Q: What are the two sequences?

A: The target is an acyl carrier protein from Hyphomicrobiales: MPVADGPGSSRALNFSSCPANCRAGTARNPRTGAPVELYDQIVEVIAKEGMVEADKITPDATIESLDLKSIDIVMILTAIEEKFDVYIPMDGAFQEAKTIQDLVDALAAHIKKEKS

The starting design is a 93-residue minibinder: SPRIALITIGYGLATYPGDKKARRSLEKVVKKFSEEELEKLFEETRKDLEEKLRRMLKMGKMSEEKAERMSKMLEIKFEMIKEIKKEVEAENN

Modelled complex:
């Protein structure tokens, strides 16, 4: 497969913990069962909309530790809805999220449910 | 936290007004705030949004159309919360 393909995509599905196609199609986050690509995409949205450095977005980070305001959460959820073309209900899992891992897990699970 | 509850409730009702779960959650949260506290929270949230939108527009990360839409959505959410607070307080009297 050619590495440089003109569209400027550097999409190497290159996970350091999975050097080959070791499973049927995906490396999965063992805590959520969600594909790692979805997890990475959600983190990317959080970094962009929250204006937070991506390397500070760790599973242990909290909404408070990243200094995310309520409006930042609104912008993140809106961007997720637009990116994945889903409706995100606001009545539980996101309200209880304390860490970025909790937030990402809830979003990933919901997106997977809506897309299947 | 109260800010997360604001996000949960206002966002859901503005997007899907028939979401009864979100409405019930809003009723519970709004009882915890006085009207003055709620107005302070709205003002802080509005200022935070305006600052963030200004930065994103300046950096070219957001279109003017999207920024306008987000600002209008925030105001719609605040108006919904105010109306529900009035309904809850009238019911409790």
């Amino acid at each position: 497969m050619p590495v440089a393909d003109g569209p400027g995509s550097s999409r190497a599905l290159n996970f350091s913990s999975c050097p080959a196609n070791c499973r049927a199609g995906t490396a999965r986050n063992p805590r959520t069962g969600a594909p790692v690509e979805l997890y990475d995409q959600i983190v990317e949205v959080i970094a962009k909309e929250g204006m937070v450095e991506a390397d500070k977005i760790t599973p242990d980070a909290t909404i408070e530790s990243l200094d995310l305001k309520s409006i930042d959460i609104v912008m993140i959820l809106t961007a997720i809805e637009e990116k994945f073309d889903v409706y995100i209900p606001m009545d539980g899992a996101f309200q209880e999220a304390k860490t970025i891992q909790d937030l990402v897990d809830a979003l990933a699970a919901h997106i997977k449910k809506e897309k299947s | 936290s109260p800010r997360i509850a604001l996000i949960t409730i206002g966002y859901g009702l503005a997007t899907y007004p028939g979401d009864k779960k979100a409405r019930r959650s809003l009723e519970k949260v709004v009882k915890k705030f006085s009207e003055e506290e709620l107005e302070k929270l709205f003002e802080e949230t509005r200022k935070d949004l305006e600052e963030k939108l200004r930065r994103m527009l300046k950096m070219g990360k957001m279109s003017e159309e999207k920024a306008e839409r987000m600002s209008k959505m925030l105001e719609i959410k605040f108006e919904m919360i105010k109306e529900i607070k009035k309904e809850v307080e009238a019911e409790n009297n």

Q: What is the site like?

A: It is largely helical, with hydrophobic target residues such as Met51, Ile71, Val74, Met75, Tyr87 and Met90 among acidic ones such as Asp72, Glu82 and Asp91. Every structure and outcome discussed here is computed, not measured.

Q: What happens to the binder with isoleucine in place of Thr8, histidine in place of Gly12, glutamate in place of Arg54 and alanine in place of Glu91?

A: Predicted binding is reduced. Neither this variant nor the starting design has a reliable placement on the target, so contacts cannot explain why.

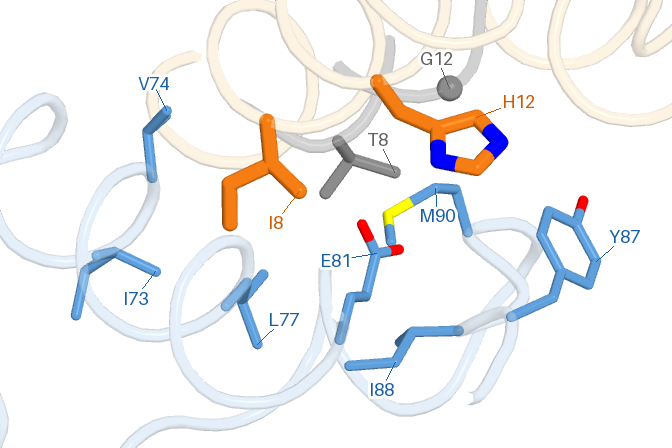
Isoleucine in place of Thr8 and histidine in place of Gly12, with old side chains gray, new ones orange and target residues, including Ile73, Tyr87 and Met90, blue. Each close-up shows one of several predicted models, with close polar atoms joined by dashes; only those that persist from model to model count as bonds in the text.

Q: What about leucine in place of Lys61 and tyrosine in place of Met70?

A: The modelled interaction gets stronger, making this the best design so far. The binder now has a defined placement, with Tyr70 in helix 4 against the target's Met75 and Thr78, a surface that plausibly suits a broad ring. Leu61, in a loop, makes no consistent contact, though either replacement could matter.

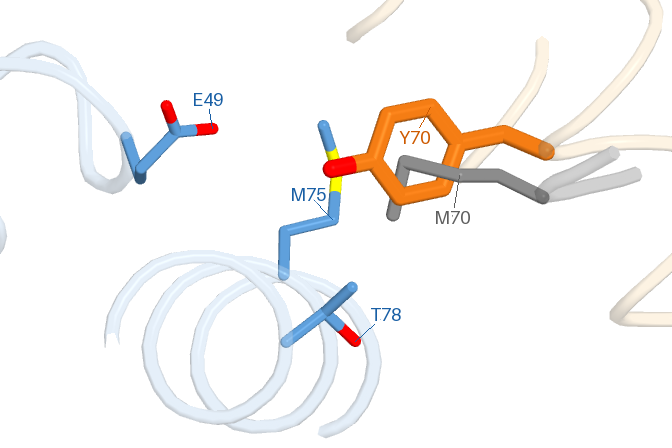
Tyrosine in place of Met70, with target Met75 and Thr78.

Q: And proline in place of Ala22, with valine in place of Leu49?

A: Predicted binding is greatly reduced, and the placement becomes uncertain. Leu49 in helix 3 rests on the target's Ile71, which the shorter valine may struggle to reach. Ala22 has no regular contact, but proline could disrupt helix 2.

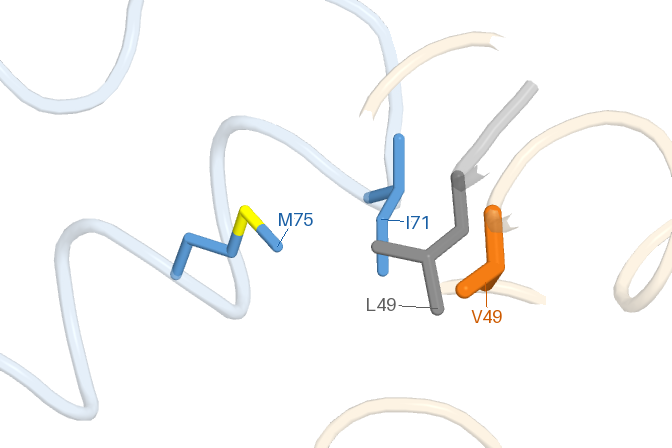
Valine in place of Leu49, with target Ile71 and Met75.

Q: What comes of valine in place of Thr8, threonine in place of Ile9, and alanine in place of both Ser71 and Lys77?

A: Predicted binding is improved, and all four are carried forward. In helix 1, Val8 keeps threonine's contacts with the target's Ile73 and Met90, probably a better match without the hydroxyl. Thr9 hydrogen-bonds to the target's Gln95, where isoleucine only packed. Neither alanine makes a lasting contact, while the binder's Ser25 gains a hydrogen bond to the target's Asp91 backbone.

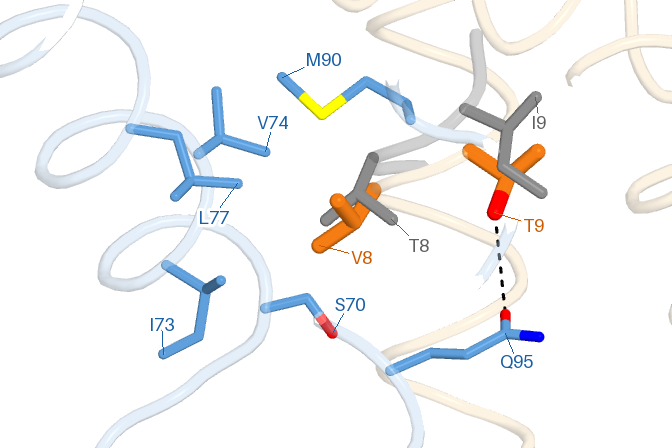
Valine in place of Thr8 and threonine in place of Ile9, with target Ile73, Met90 and Gln95.

Q: How about valine in place of Tyr16 and isoleucine in place of Met62?

A: Predicted binding is essentially unchanged, and neither is kept. Both loop positions retain their partners: residue 16 lies against the target's Tyr87, and residue 62 grazes its Met75.

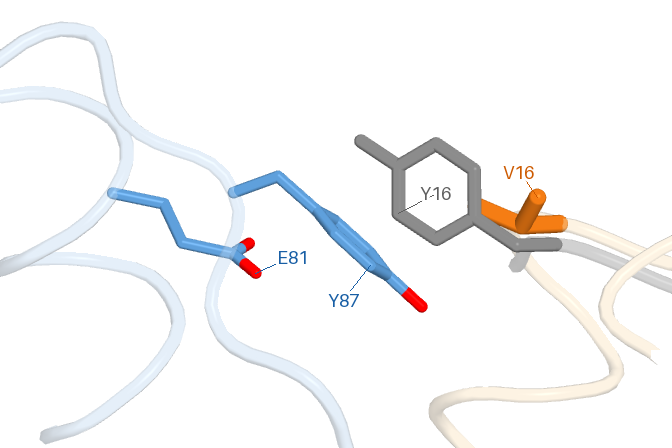
Valine in place of Tyr16, with target Glu81 and Tyr87.

Q: Suppose there is phenylalanine in place of Leu49, histidine in place of Lys52, tyrosine in place of Met56 and histidine in place of Lys66?

A: The modelled interaction gets much weaker. Lys52 in helix 3 forms a salt bridge with the target's Asp72 and a hydrogen bond to its Glu49 backbone; of these, histidine manages only a hydrogen bond to Asp72. Lys66's salt bridge to the target's Glu82 also goes. Phe49 and Tyr56 add contacts, but these apparently cannot offset the lost charge pairs.

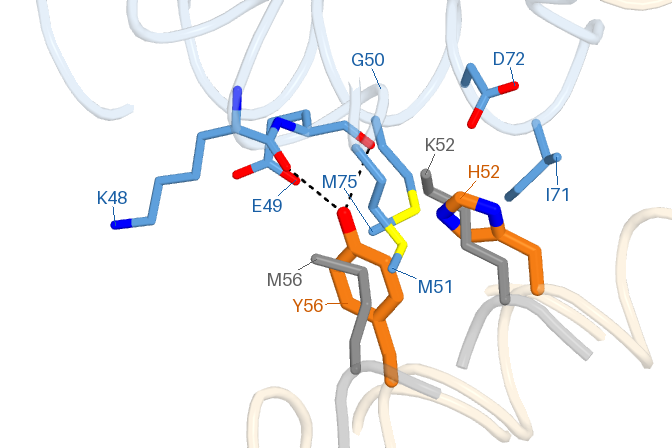
Histidine in place of Lys52 and tyrosine in place of Met56, with target Glu49, Met51 and Asp72.

Q: What of glutamate in place of both Ile4 and Lys66, phenylalanine in place of Tyr11 and valine in place of Arg55?

A: This variant's predicted binding is reduced. Positions 4, 11 and 55 still meet the target's Ser70, Val74 and Met51, respectively. Glu66 loses the salt bridge to the target's Glu82, although the binder's Arg69 takes it over. Adding acids near an acidic surface may be the cost.

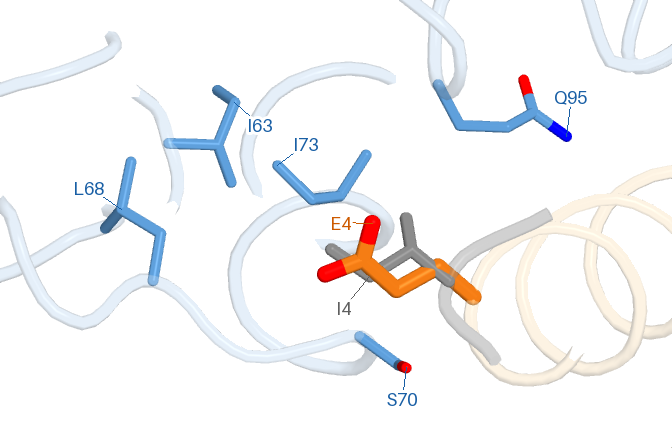
Glutamate in place of Ile4, with target Ser70 and Ile73.

Q: And glutamate in place of Ile4, threonine in place of Tyr11, arginine in place of Met59 and tryptophan in place of Tyr70?

A: The modelled interaction weakens. Glu4 only brushes the target's Ser70, where isoleucine packed. Thr11 and Arg59 still meet the target's Val74 and Met51, perhaps covering them less well than the more hydrophobic originals. Trp70 adds a contact with Val74, without rescuing the combination.

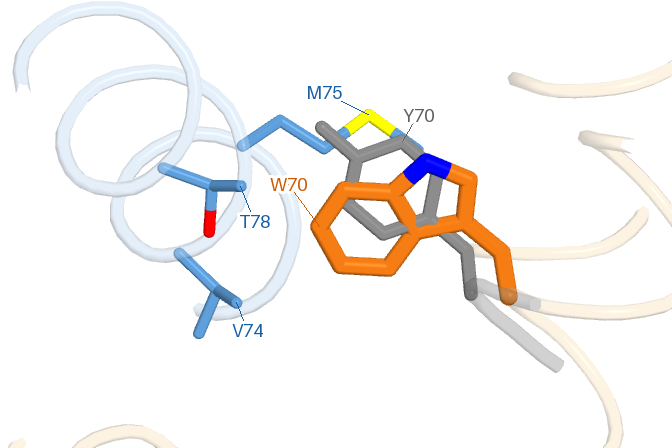
Tryptophan in place of Tyr70, with target Val74, Met75 and Thr78.

Q: What follows from alanine in place of Ile4, valine in place of Ile7, phenylalanine in place of Leu49 and threonine in place of Lys52?

A: Predicted binding is sharply reduced. Thr52 touches only the target's Ile71, giving up lysine's salt bridge and hydrogen bond. Ala4 nearly loses the target's Ser70, while Val7 and Phe49 keep their partners. Both variants with Phe49 fare very poorly, but both also lack Lys52, so the blame cannot be separated.

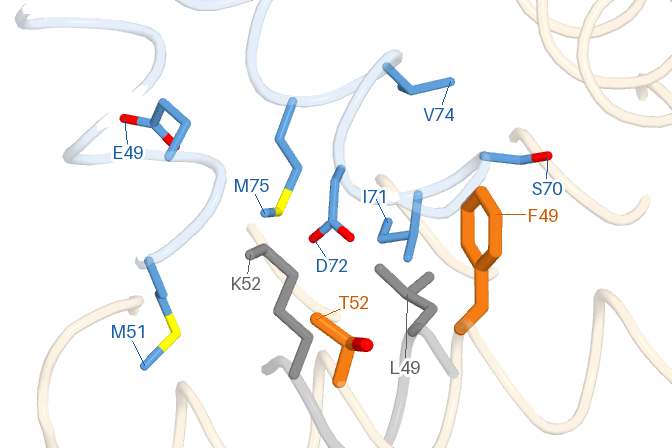
Threonine in place of Lys52 and phenylalanine in place of Leu49, with target Glu49, Ile71 and Asp72.

Q: What about asparagine in place of Ala5 and arginine in place of Lys52?

A: Predicted binding stays about the same, so neither is adopted. Arginine preserves the bonds to the target's Asp72 and Glu49 backbone, suggesting that length and positive charge are what count here. Asn5 adds a hydrogen bond to the target's Gln95, with no net gain.

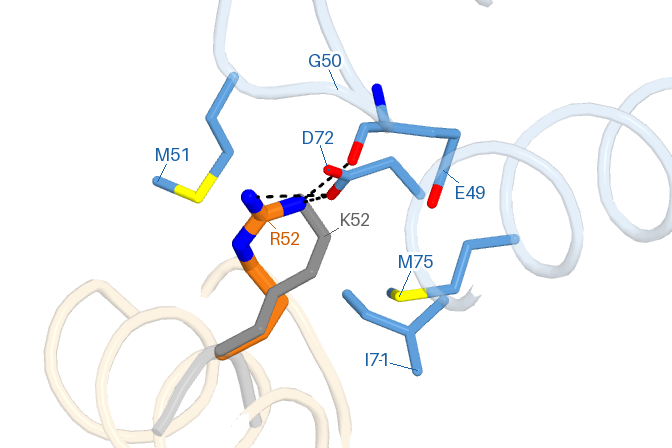
Arginine in place of Lys52, with target Glu49 and Asp72.

Q: And alanine in place of Ser25, with threonine in place of Met73?

A: There is little change in predicted binding, and the best design so far stands. Ala25 cannot make serine's hydrogen bond to the target's Asp91 backbone, and Thr9's bond to Gln95 also lapses, so both seem dispensable. Binder position 73 has no stable contact either way.

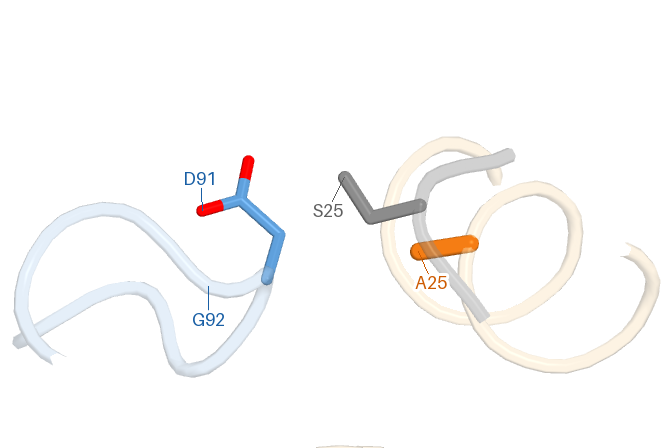
Alanine in place of Ser25, with target Asp91.

Q: How does the binder fare with tyrosine in place of both Ala5 and Gly12, isoleucine in place of Thr9 and methionine in place of Tyr11?

A: Its modelled interaction gets weaker. Tyr12 reaches the target's Tyr87, Ile88 and Met90, whereas glycine just skims Met90. However, Ile9 loses the target's Gln95, and Ser25 loses its Asp91. Tyr5 and Met11 keep their partners. The added bulk may shift helix 1.

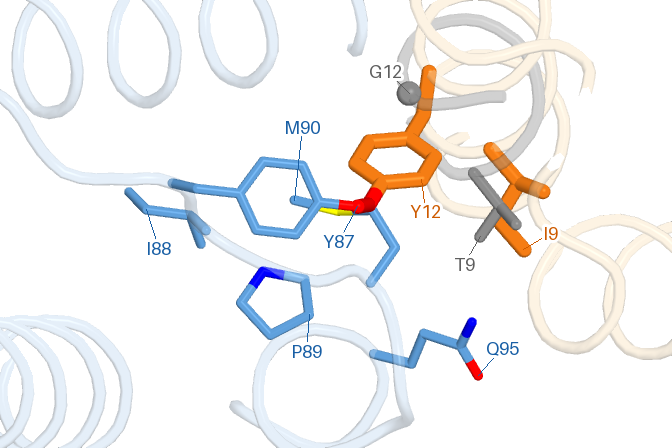
Tyrosine in place of Gly12 and isoleucine in place of Thr9, with target Tyr87, Met90 and Gln95.

Q: What about tyrosine in place of Val8 and valine in place of Tyr70?

A: Predicted binding is reduced. Tyr8 trades the target's Ile73 for wider packing and hydrogen bonds to its Glu81 and Ile88 backbone, but the binder's Ile7, Thr9 and Tyr16 lose contacts, suggesting crowding. Val70, probably too short, gives up the target's Met75 and Thr78.

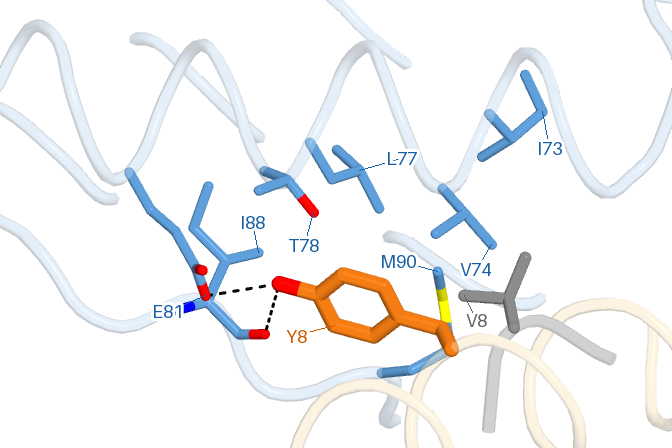
Tyrosine in place of Val8, with target Ile73, Glu81 and Ile88.

Q: And arginine in place of Lys21, glutamate in place of Asp48, leucine in place of Lys52 and lysine in place of Arg55?

A: The result is a weaker modelled interaction. Arg21 and Glu48 still touch the target's Asp91 and Lys69. Leu52 retains the target's Met75 but has no charge for Asp72, and binder positions 55 and 56 both lose the target's Met51. These losses along helix 3 are the likely cause.

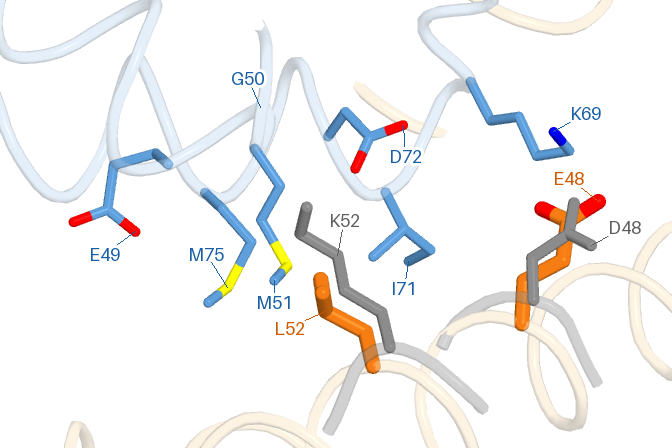
Leucine in place of Lys52 and glutamate in place of Asp48, with target Lys69, Asp72 and Met75.

Q: What happens with histidine in place of Gly12 and threonine in place of Met73?

A: Predicted binding is improved, and this becomes the best design so far. His12 lies against the target's Tyr87 and Met90 and hydrogen-bonds to Tyr87, although Ser25 lets go of the target's Asp91. Thr73 has no regular contact, so histidine is the likelier contributor. Its earlier appearance came with other replacements, in a binder with no settled placement.

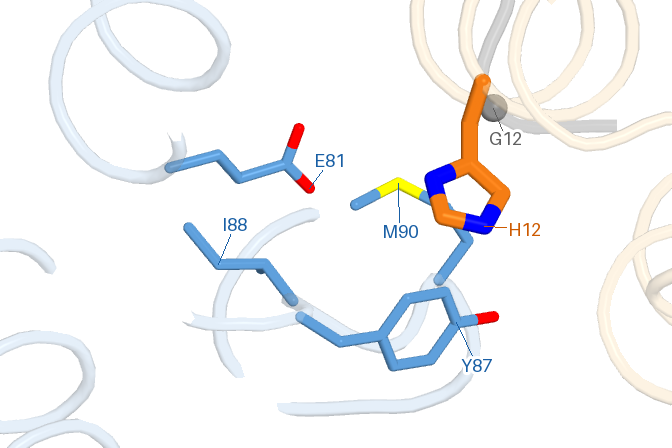
Histidine in place of Gly12, with target Tyr87 and Met90.

Q: And isoleucine in place of both His12 and Leu53?

A: The modelled interaction gets weaker. Ile12 keeps the target's Met90 but, lacking a polar ring, loses Tyr87. Ile53 drops leucine's contact with the target's Met75, perhaps because it branches closer to the backbone.

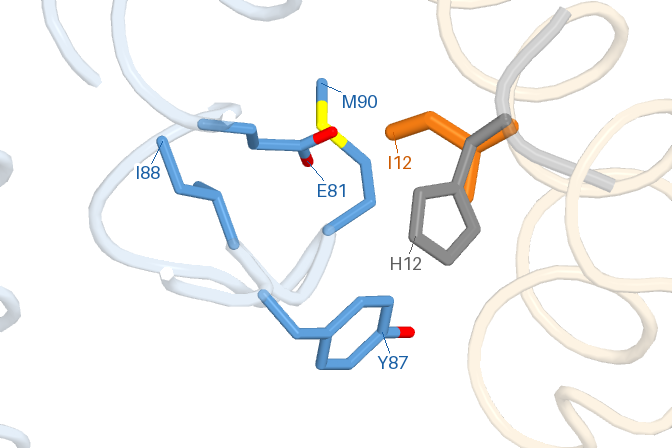
Isoleucine in place of His12, with target Tyr87 and Met90.

Q: Which design is best overall?

A: The one carrying Val8, Thr9, His12, Leu61, Tyr70, Ala71, Thr73 and Ala77. Its interface is confidently modelled, and predicted binding is greatly improved over the start: SPRIALIVTGYHLATYPGDKKARRSLEKVVKKFSEEELEKLFEETRKDLEEKLRRMLKMGLMSEEKAERYAKTLEIAFEMIKEIKKEVEAENN

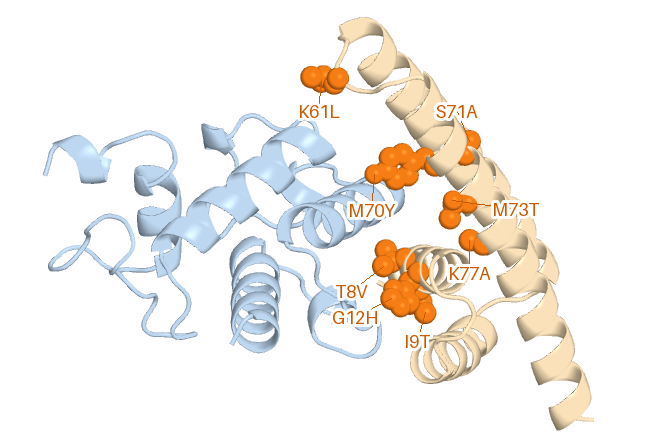
The final complex, with the target pale blue, the binder pale orange and side chains that differ from the start as orange spheres.

Q: What does this target want from a binder?

A: The predictions favor hydrophobic packing edged with polar partners, though replacements came in groups, so individual roles are inferred. In helix 1, they favor isoleucines at 4 and 7 against the target's Ser70, a compact Val8 against its Ile73 and Met90, Tyr11 on its Val74, and a polar ring at 12 for its Tyr87. In helices 3 and 4, Leu49, Leu53, Met56, Met59 and Tyr70 cover the target's Ile71, Met75 and Met51. Position 52 needs a long, positive side chain for the target's Asp72, while Lys21 and Lys66 pair with its Asp91 and Glu82.

The predictions disfavor variants that remove the charge at 52, add acids at 4 or 66, shrink 70, put proline in helix 2 or add bulk at 8. More contacts alone do not guarantee a stronger modelled interaction.